Interviewer: What surface does this binder cover?

Designer: A largely helical patch, with adjoining loops, on a carrier domain-containing protein from Streptomyces. It mixes hydrophobic side chains with acidic ones.

Interviewer: The target sequence is: MDRAQMVESIGKAVAAMVPYSDTPVDEGKRLFEDLGLDSTSIVELMIDLEDNAGVVVDTDAIEPDVFETVGSLVDFLMRGLPAER

The starting design, a 94-residue minibinder, is: PRRRLFQLFAEADAARSAAELDRLLRQAFDVVVAGKRVARAAGGRGGPLREYRYLVKALSTFLAYLLTEAQKAGDRENERVIRSTIAMVKREFN

Folding the sequences together gives this model.
Amino acid sequence: MDRAQMVESIGKAVAAMVPYSDTPVDEGKRLFEDLGLDSTSIVELMIDLEDNAGVVVDTDAIEPDVFETVGSLVDFLMRGLPAER
Amino acid sequence: PRRRLFQLFAEADAARSAAELDRLLRQAFDVVVAGKRVARAAGGRGGPLREYRYLVKALSTFLAYLLTEAQKAGDRENERVIRSTIAMVKREFN
């Protein structure tokens, strides 16, 4: 899975959680401020990505900026992609 | 159990002290323990197993989120509580 596919996967997950929003999902969007997510929807987003995009979320590798933007989340998720898929 | 767990997440995110955070995270931990017991009683398969695995992932992810927030705020007391809970989760649900 490449970076653009990961952004698309995040976009699909966000659309499912915030169906009334038409905000485009791109790497520059801030998860809370721009996409309207909150702490509980972040949890749902990450579980959805594990189930549907085949990522493994390593909670030990999480750094303070992971949840700032779509781009920072993608950076983190790309490091967590499993070899087997 | 998901509704209960996510209510606790919202309360923990709004917690105003490390003691309050610790209390709420312990309750969240206990929700997942209860899910483990239900899954074991069901023979470790099917819907109860899927529910238990969901609860573990949800708690682990929420704790990671809280850790990032505590680190950004420089909140060492909250960070200590959160890291202690992460260790408990790894011990209990591995």
């Amino acid at each position: 899975m490449d970076r653009a596919q990961m952004v698309e996967s995040i976009g699909k997950a966000v659309a499912a959680m915030v169906p009334y929003s038409d905000t485009p999902v791109d790497e520059g969007k801030r998860l809370f401020e721009d996409l309207g997510l909150d702490s509980t929807s972040i949890v749902e987003l990450m579980i959805d990505l594990e189930d549907n995009a085949g990522v493994v979320v390593d909670t030990d590798a999480i750094e303070p900026d992971v949840f700032e933007t779509v781009g920072s989340l993608v950076d983190f998720l790309m490091r967590g992609l499993p070899a087997e898929r | 159990p998901r509704r209960r767990l996510f209510q606790l997440f919202a309360e923990a995110d709004a917690a105003r002290s490390a003691a309050e955070l610790d209390r709420l995270l312990r309750q969240a931990f206990d929700v997942v323990v209860a899910g483990k017991r239900v899954a074991r009683a069901a023979g470790g398969r099917g819907g109860p197993l899927r529910e238990y695995r969901y609860l573990v992932k949800a708690l682990s992810t929420f704790l990671a989120y809280l850790l990032t927030e505590a680190q950004k705020a420089g909140d060492r007391e909250n960070e200590r509580v959160i890291r202690s809970t992460i260790a408990m989760v790894k011990r209990e649900f591995n």

What kind of evidence do we have?

Designer: Every structure and outcome here is computed, and none has been confirmed by experiment. Each candidate is built on the best design so far, the incumbent, and compared with it.

Interviewer: Consider R45E with K90H. Binder R45, in a loop, has no stable target contact, while K90 on helix 4 forms a salt bridge with target D60. Do the changes raise, lower, or preserve binding?

Designer: They raise predicted binding, and both carry forward. H90 hydrogen bonds to target D60, while E45 still has no partner. Histidine may suit that spot better, but the contacts don't reveal which change helps.

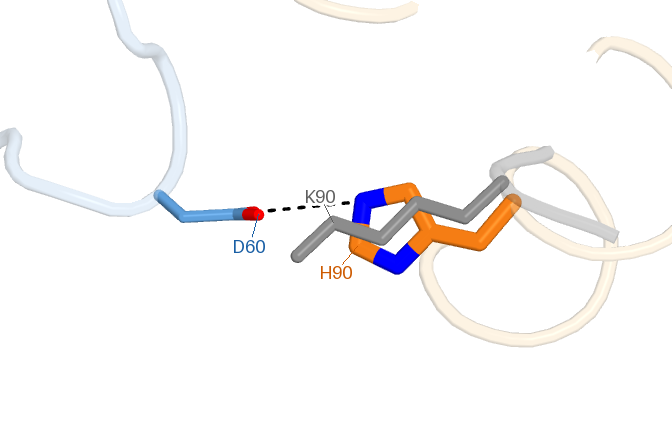
K90H beside target D60, with the old side chain gray, the new one orange and target residues blue. Each close-up shows one of several predicted models, with close polar atoms joined by dashes; the text follows the consensus of the predictions, so the two can differ.

Interviewer: Can you tell me whether F6N with F62V damages the interface? F6 on helix 1 rests against target T40, V43 and E44, and F62 on helix 3 also meets V43.

Designer: Yes, predicted binding suffers badly. N6 makes no lasting contact, and V62 only grazes target V43. Removing both rings probably leaves that hydrophobic spot poorly covered.

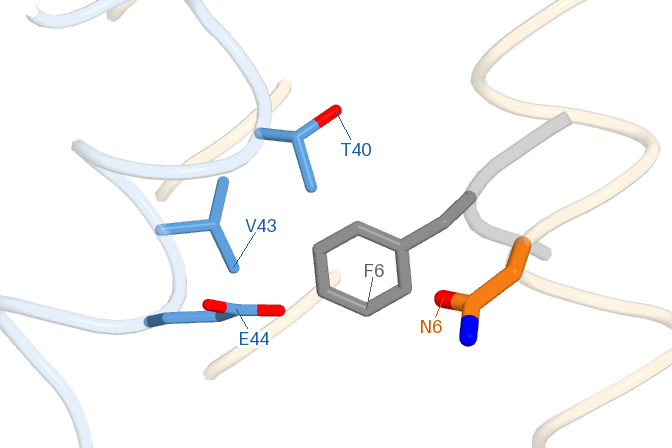
F6N near target T40, V43 and E44.

Interviewer: On helix 3, Y65 lies against target F32, S39 and F67, and Q71 against target P64. True or false: Y65R with Q71S strengthens binding.

Designer: False; modelled binding gets much weaker. The binder can't be placed reliably, so there are no new contacts to interpret. A charged arginine may be a poor substitute for a ring beside two phenylalanines.

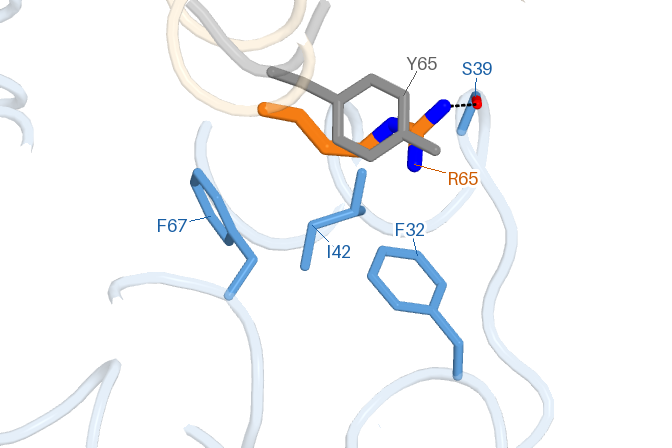
Y65R with target F32, S39, I42 and F67.

Interviewer: Tell me what T68L with I86H does to affinity. T68 on helix 3 touches target E63 and P64, while I86 on helix 4 just brushes target D60.

Designer: It lowers predicted affinity sharply. L68 meets target P64 and F67, H86 stays marginal, and binder K72 loses P64. Leucine may be too bulky here, though the histidine could also contribute.

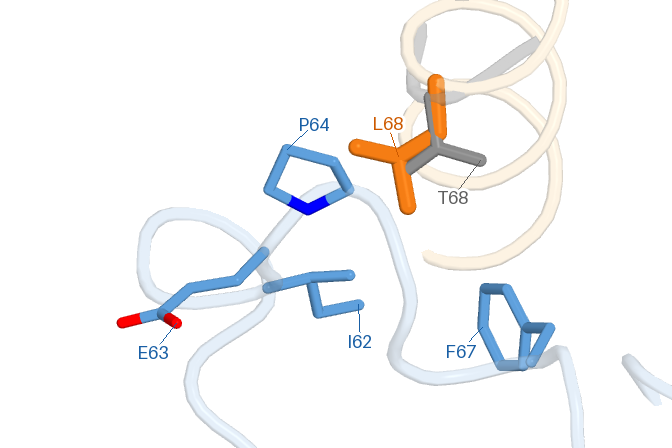
T68L beside target I62, E63, P64 and F67.

Interviewer: Does F9A with Y65F favour binding or disfavour it? F9 on helix 1 touches target V43, and Y65 sits against target F32, S39 and F67.

Designer: It disfavours binding in the prediction. F65 keeps the tyrosine's partners, whereas A9 no longer reaches the target. That suggests lost packing at binder position 9, although the missing tyrosine hydroxyl might matter too.

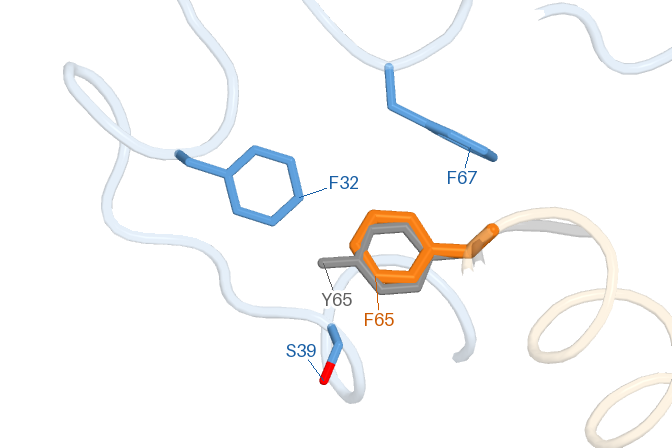
Y65F against target F32, S39 and F67.

Interviewer: A64 on helix 3 contacts target T59 and I62, and H90 has its hydrogen bond to target D60. After A64I with H90R, does the binder hold on more or less avidly?

Designer: Far less avidly, by the prediction. I64 adds target F67 and R90 forms a salt bridge with D60, but binder K57 loses its bridge to target E50. The larger isoleucine may wedge the surfaces apart.

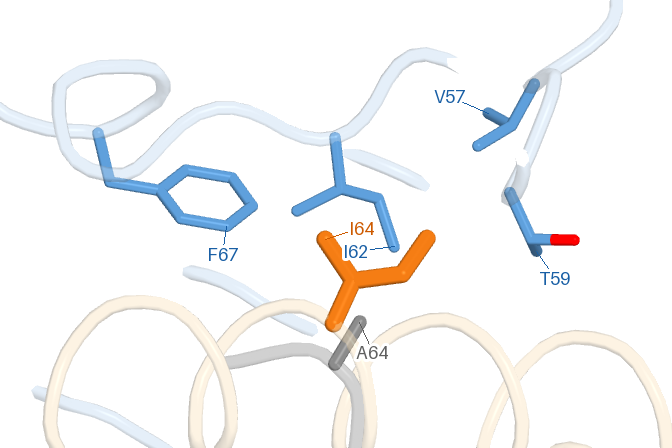
A64I among target V57, T59, I62 and F67.

Interviewer: Consider Y65Q with K72W, replacing the ring beside target F32, S39 and F67 and a helix 3 lysine touching target P64. Does binding rise, fall, or hold?

Designer: Computed binding falls steeply. Q65 keeps those neighbours and adds target I42, W72 moves to target E68, and binder F9 loses target V43. Glutamine reaches the same area but probably can't replace a broad aromatic face.

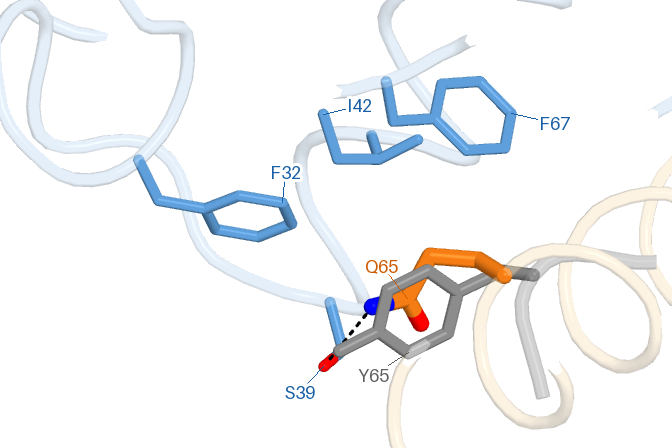
Y65Q with target F32, S39, I42 and F67.

Interviewer: Would D13Y with K72E damage the interface? D13 on helix 1 touches and hydrogen bonds to target S39, while K72 leans on target P64.

Designer: Yes, binding is expected to suffer greatly. Y13 still touches target S39 but without the hydrogen bond. E72 keeps target P64, which binder Q71 loses. Both the missing bond and a new negative charge near target E68 are plausible causes.

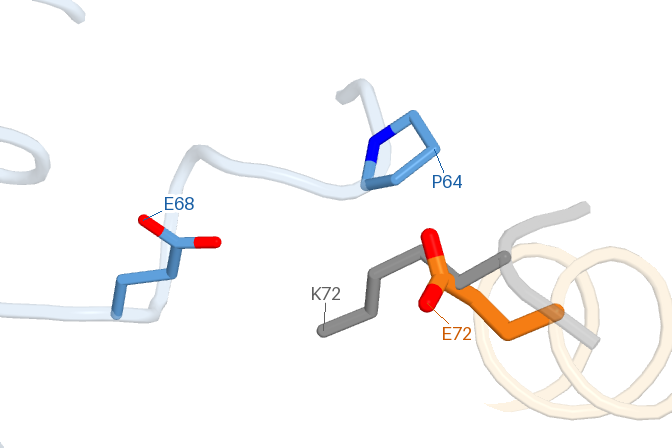
K72E near target P64 and E68.

Interviewer: True or false: A64V with Y65L strengthens binding. The alanine meets target T59 and I62, and the tyrosine target F32, S39 and F67.

Designer: False; predicted binding is far weaker. V64 loses target T59, L65 trades target F32 for I42, and binder H90 loses its hydrogen bond. These branched side chains seem to fit poorly despite being hydrophobic.

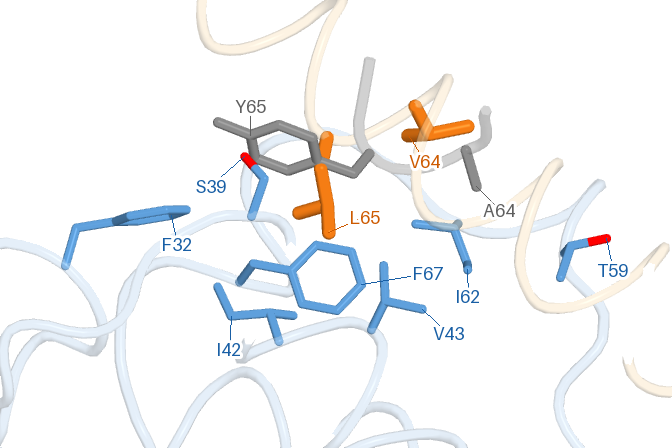
Y65L and A64V with target F32, S39, I42, T59, I62 and F67.

Interviewer: Tell me what F62I with Y65T does to affinity. F62 covers target V43, and Y65 again starts against target F32, S39 and F67.

Designer: It greatly lowers modelled affinity. Binder I62 touches target S39 and V43, while T65 meets target I42 and F67 but not F32. A new hydrogen bond from binder E69 to target S39 apparently can't make up for the lost rings.

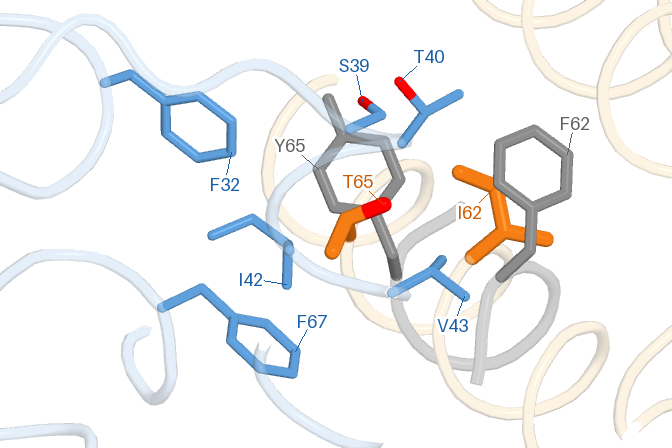
Y65T and F62I with target F32, S39, I42, V43 and F67.

Interviewer: T61 on helix 3 sits against target V43 and M46, and T85 on helix 4 has no regular target contact. Does T61I with T85I favour binding or disfavour it?

Designer: It favours predicted binding, and this candidate becomes the incumbent. I61 keeps both partners and adds target I47, while binder K57 gains contact with target E50 and a hydrogen bond to the backbone of target V57. Replacing a hydroxyl with hydrocarbon probably suits this greasy patch. I85 stays off the interface, though it could help indirectly.

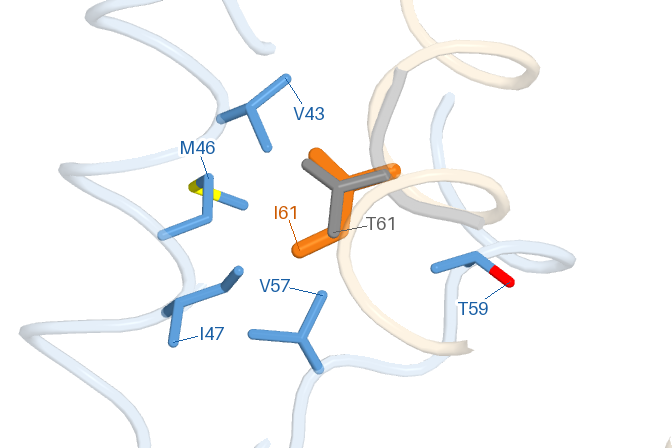
T61I among target V43, M46, I47, V57 and T59.

Interviewer: A64 now touches target I62, and T68 target E63 and P64. After A64T with T68R, is binding more or less avid?

Designer: Much less avid, as modelled. T64 keeps target I62, but R68 retains only target P64, which binder Q71 loses. This stretch of helix may have little room for larger side chains.

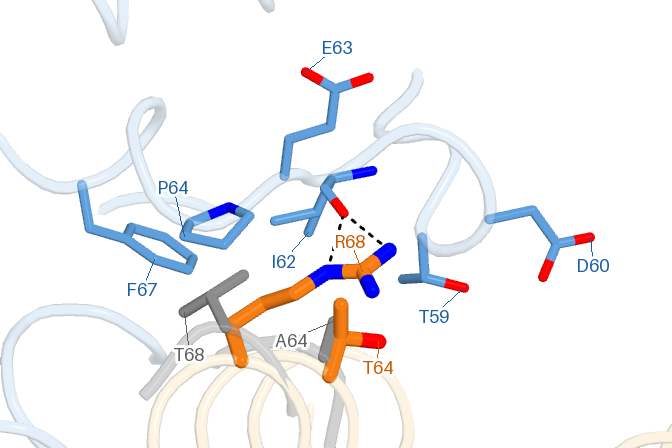
T68R and A64T near target I62, E63, P64 and F67.

Interviewer: Consider F6Q with K57Q. F6 covers target T40, V43 and E44. K57, on helix 3, has a salt bridge to target E50 and that backbone hydrogen bond. Is binding raised, lowered, or preserved?

Designer: Lowered, in the prediction. Q6 hydrogen bonds to target E44 but gives up the ring's packing. Q57 keeps the backbone bond and hydrogen bonds to target E50. Neutral polar contacts seem not to repay the loss of a ring and a charge pair.

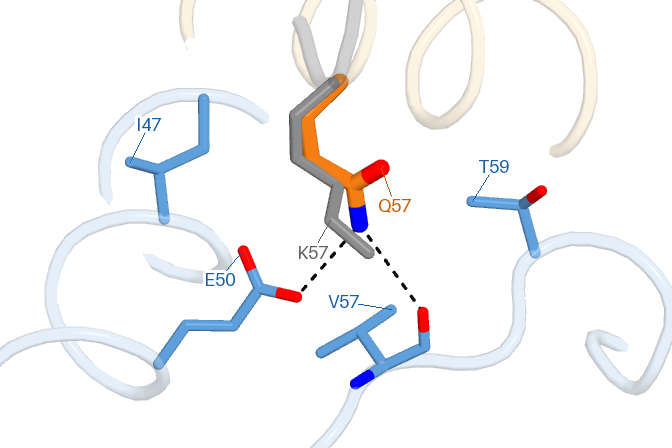
K57Q beside target I47, E50, V57 and T59.

Interviewer: Can you say whether Y54I with K57F damages the interface? Y54 on helix 3 touches target I47, and K57 holds target E50 and V57.

Designer: Yes, computed binding suffers heavily. I54 keeps target I47, and F57 spreads over target V43, M46, I47, V57 and T59. But the lysine's polar bonds vanish, and binder F9, D13 and T68 all lose contacts, suggesting that the new ring shifts the binder.

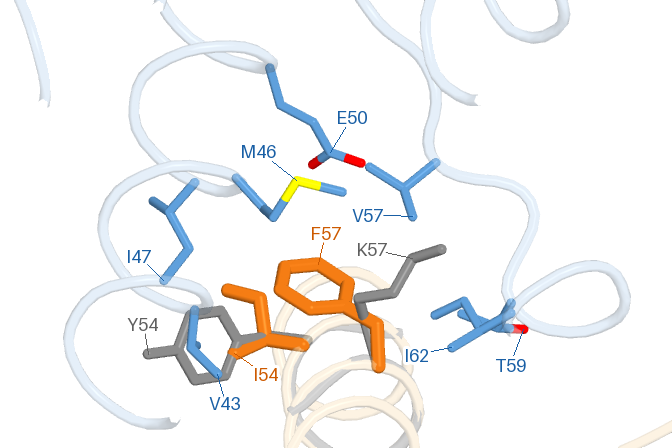
K57F and Y54I near target M46, I47, E50 and V57, with the old binder laid onto the new pose.

Interviewer: True or false: A19D with R83E strengthens binding. Neither A19 on helix 2 nor R83 on helix 4 consistently touches the target.

Designer: False; predicted binding is essentially unchanged, so the incumbent stays. The new residues don't engage the target either, which probably explains it.

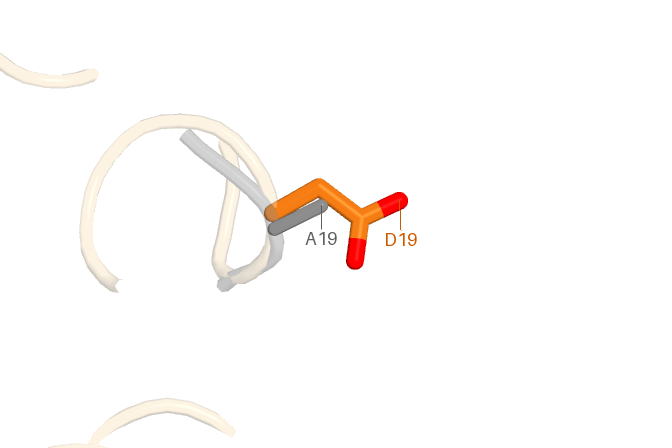
A19D, with no target residue close enough to draw.

Interviewer: Tell me what A58V with T68M does to affinity. A58 on helix 3 skims target V43 and I47, while T68 meets target E63 and P64.

Designer: Expected affinity drops a long way. V58 presses on target V43 and I47, and M68 swaps target E63 for F67. Binder F9 and K72 lose target V43 and P64 respectively, so the added bulk may displace existing contacts.

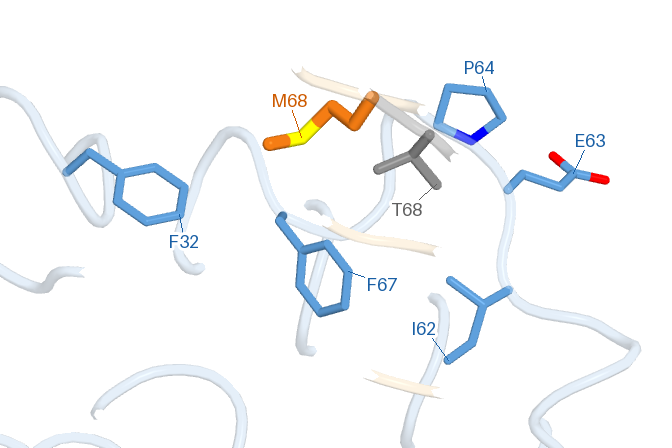
T68M with target F32, I62, E63, P64 and F67.

Interviewer: Does F9D with H90R favour binding or disfavour it? F9 rests on target V43, and H90 hydrogen bonds to target D60.

Designer: It disfavours modelled binding. D9 scarcely reaches target T40, and binder D13 and Q71 lose packing, although R90 forms a salt bridge with target D60. Aspartate is probably a poor cover for the hydrophobic V43.

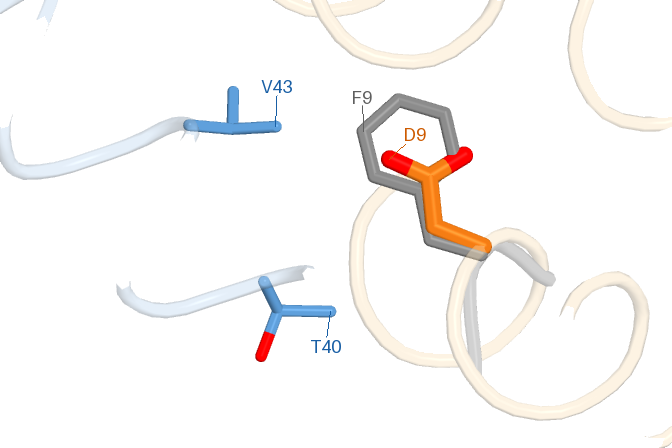
F9D near target T40 and V43.

Interviewer: Which design is best overall?

Designer: The one carrying R45E, T61I, T85I and K90H. It has a confidently modelled interface and is predicted to bind far better than the start. Its sequence is: PRRRLFQLFAEADAARSAAELDRLLRQAFDVVVAGKRVARAAGGEGGPLREYRYLVKALSIFLAYLLTEAQKAGDRENERVIRSIIAMVHREFN

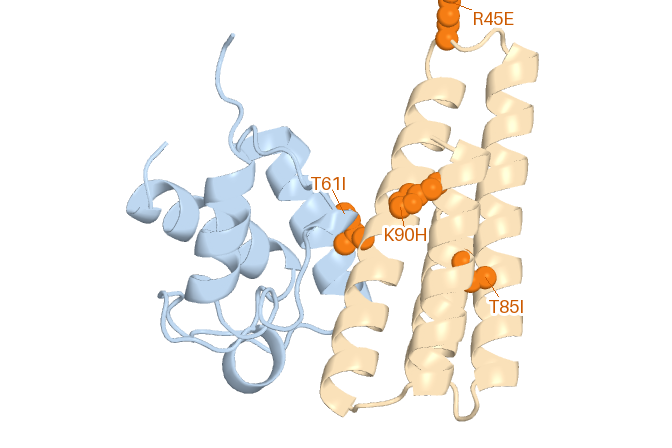
The final complex, with the target pale blue, the binder pale orange and side chains that differ from the start as orange spheres.

Interviewer: So what does this target want from a binder?

Designer: The predictions favour hydrophobic cover over target V43, M46 and I47, supplied by binder F6, F9, Y54, I61 and F62. They also favour tyrosine at binder position 65, against target F32 and F67. Every candidate replacing it does worse, with the phenylalanine version losing least.

Around that core, they favour matched polar partners: binder D13 with target S39, binder K57 with target E50 and the V57 backbone, and binder H90 with target D60. Binder A64 and T68 seem best kept small where they face target I62 through P64, with binder Q71 and K72 resting on that proline.

The changes come in pairs, so each single-position preference is an inference. Still, the predictions argue against stripping rings from the core, putting charge into it, or enlarging the small residues on helix 3, even when that adds contacts.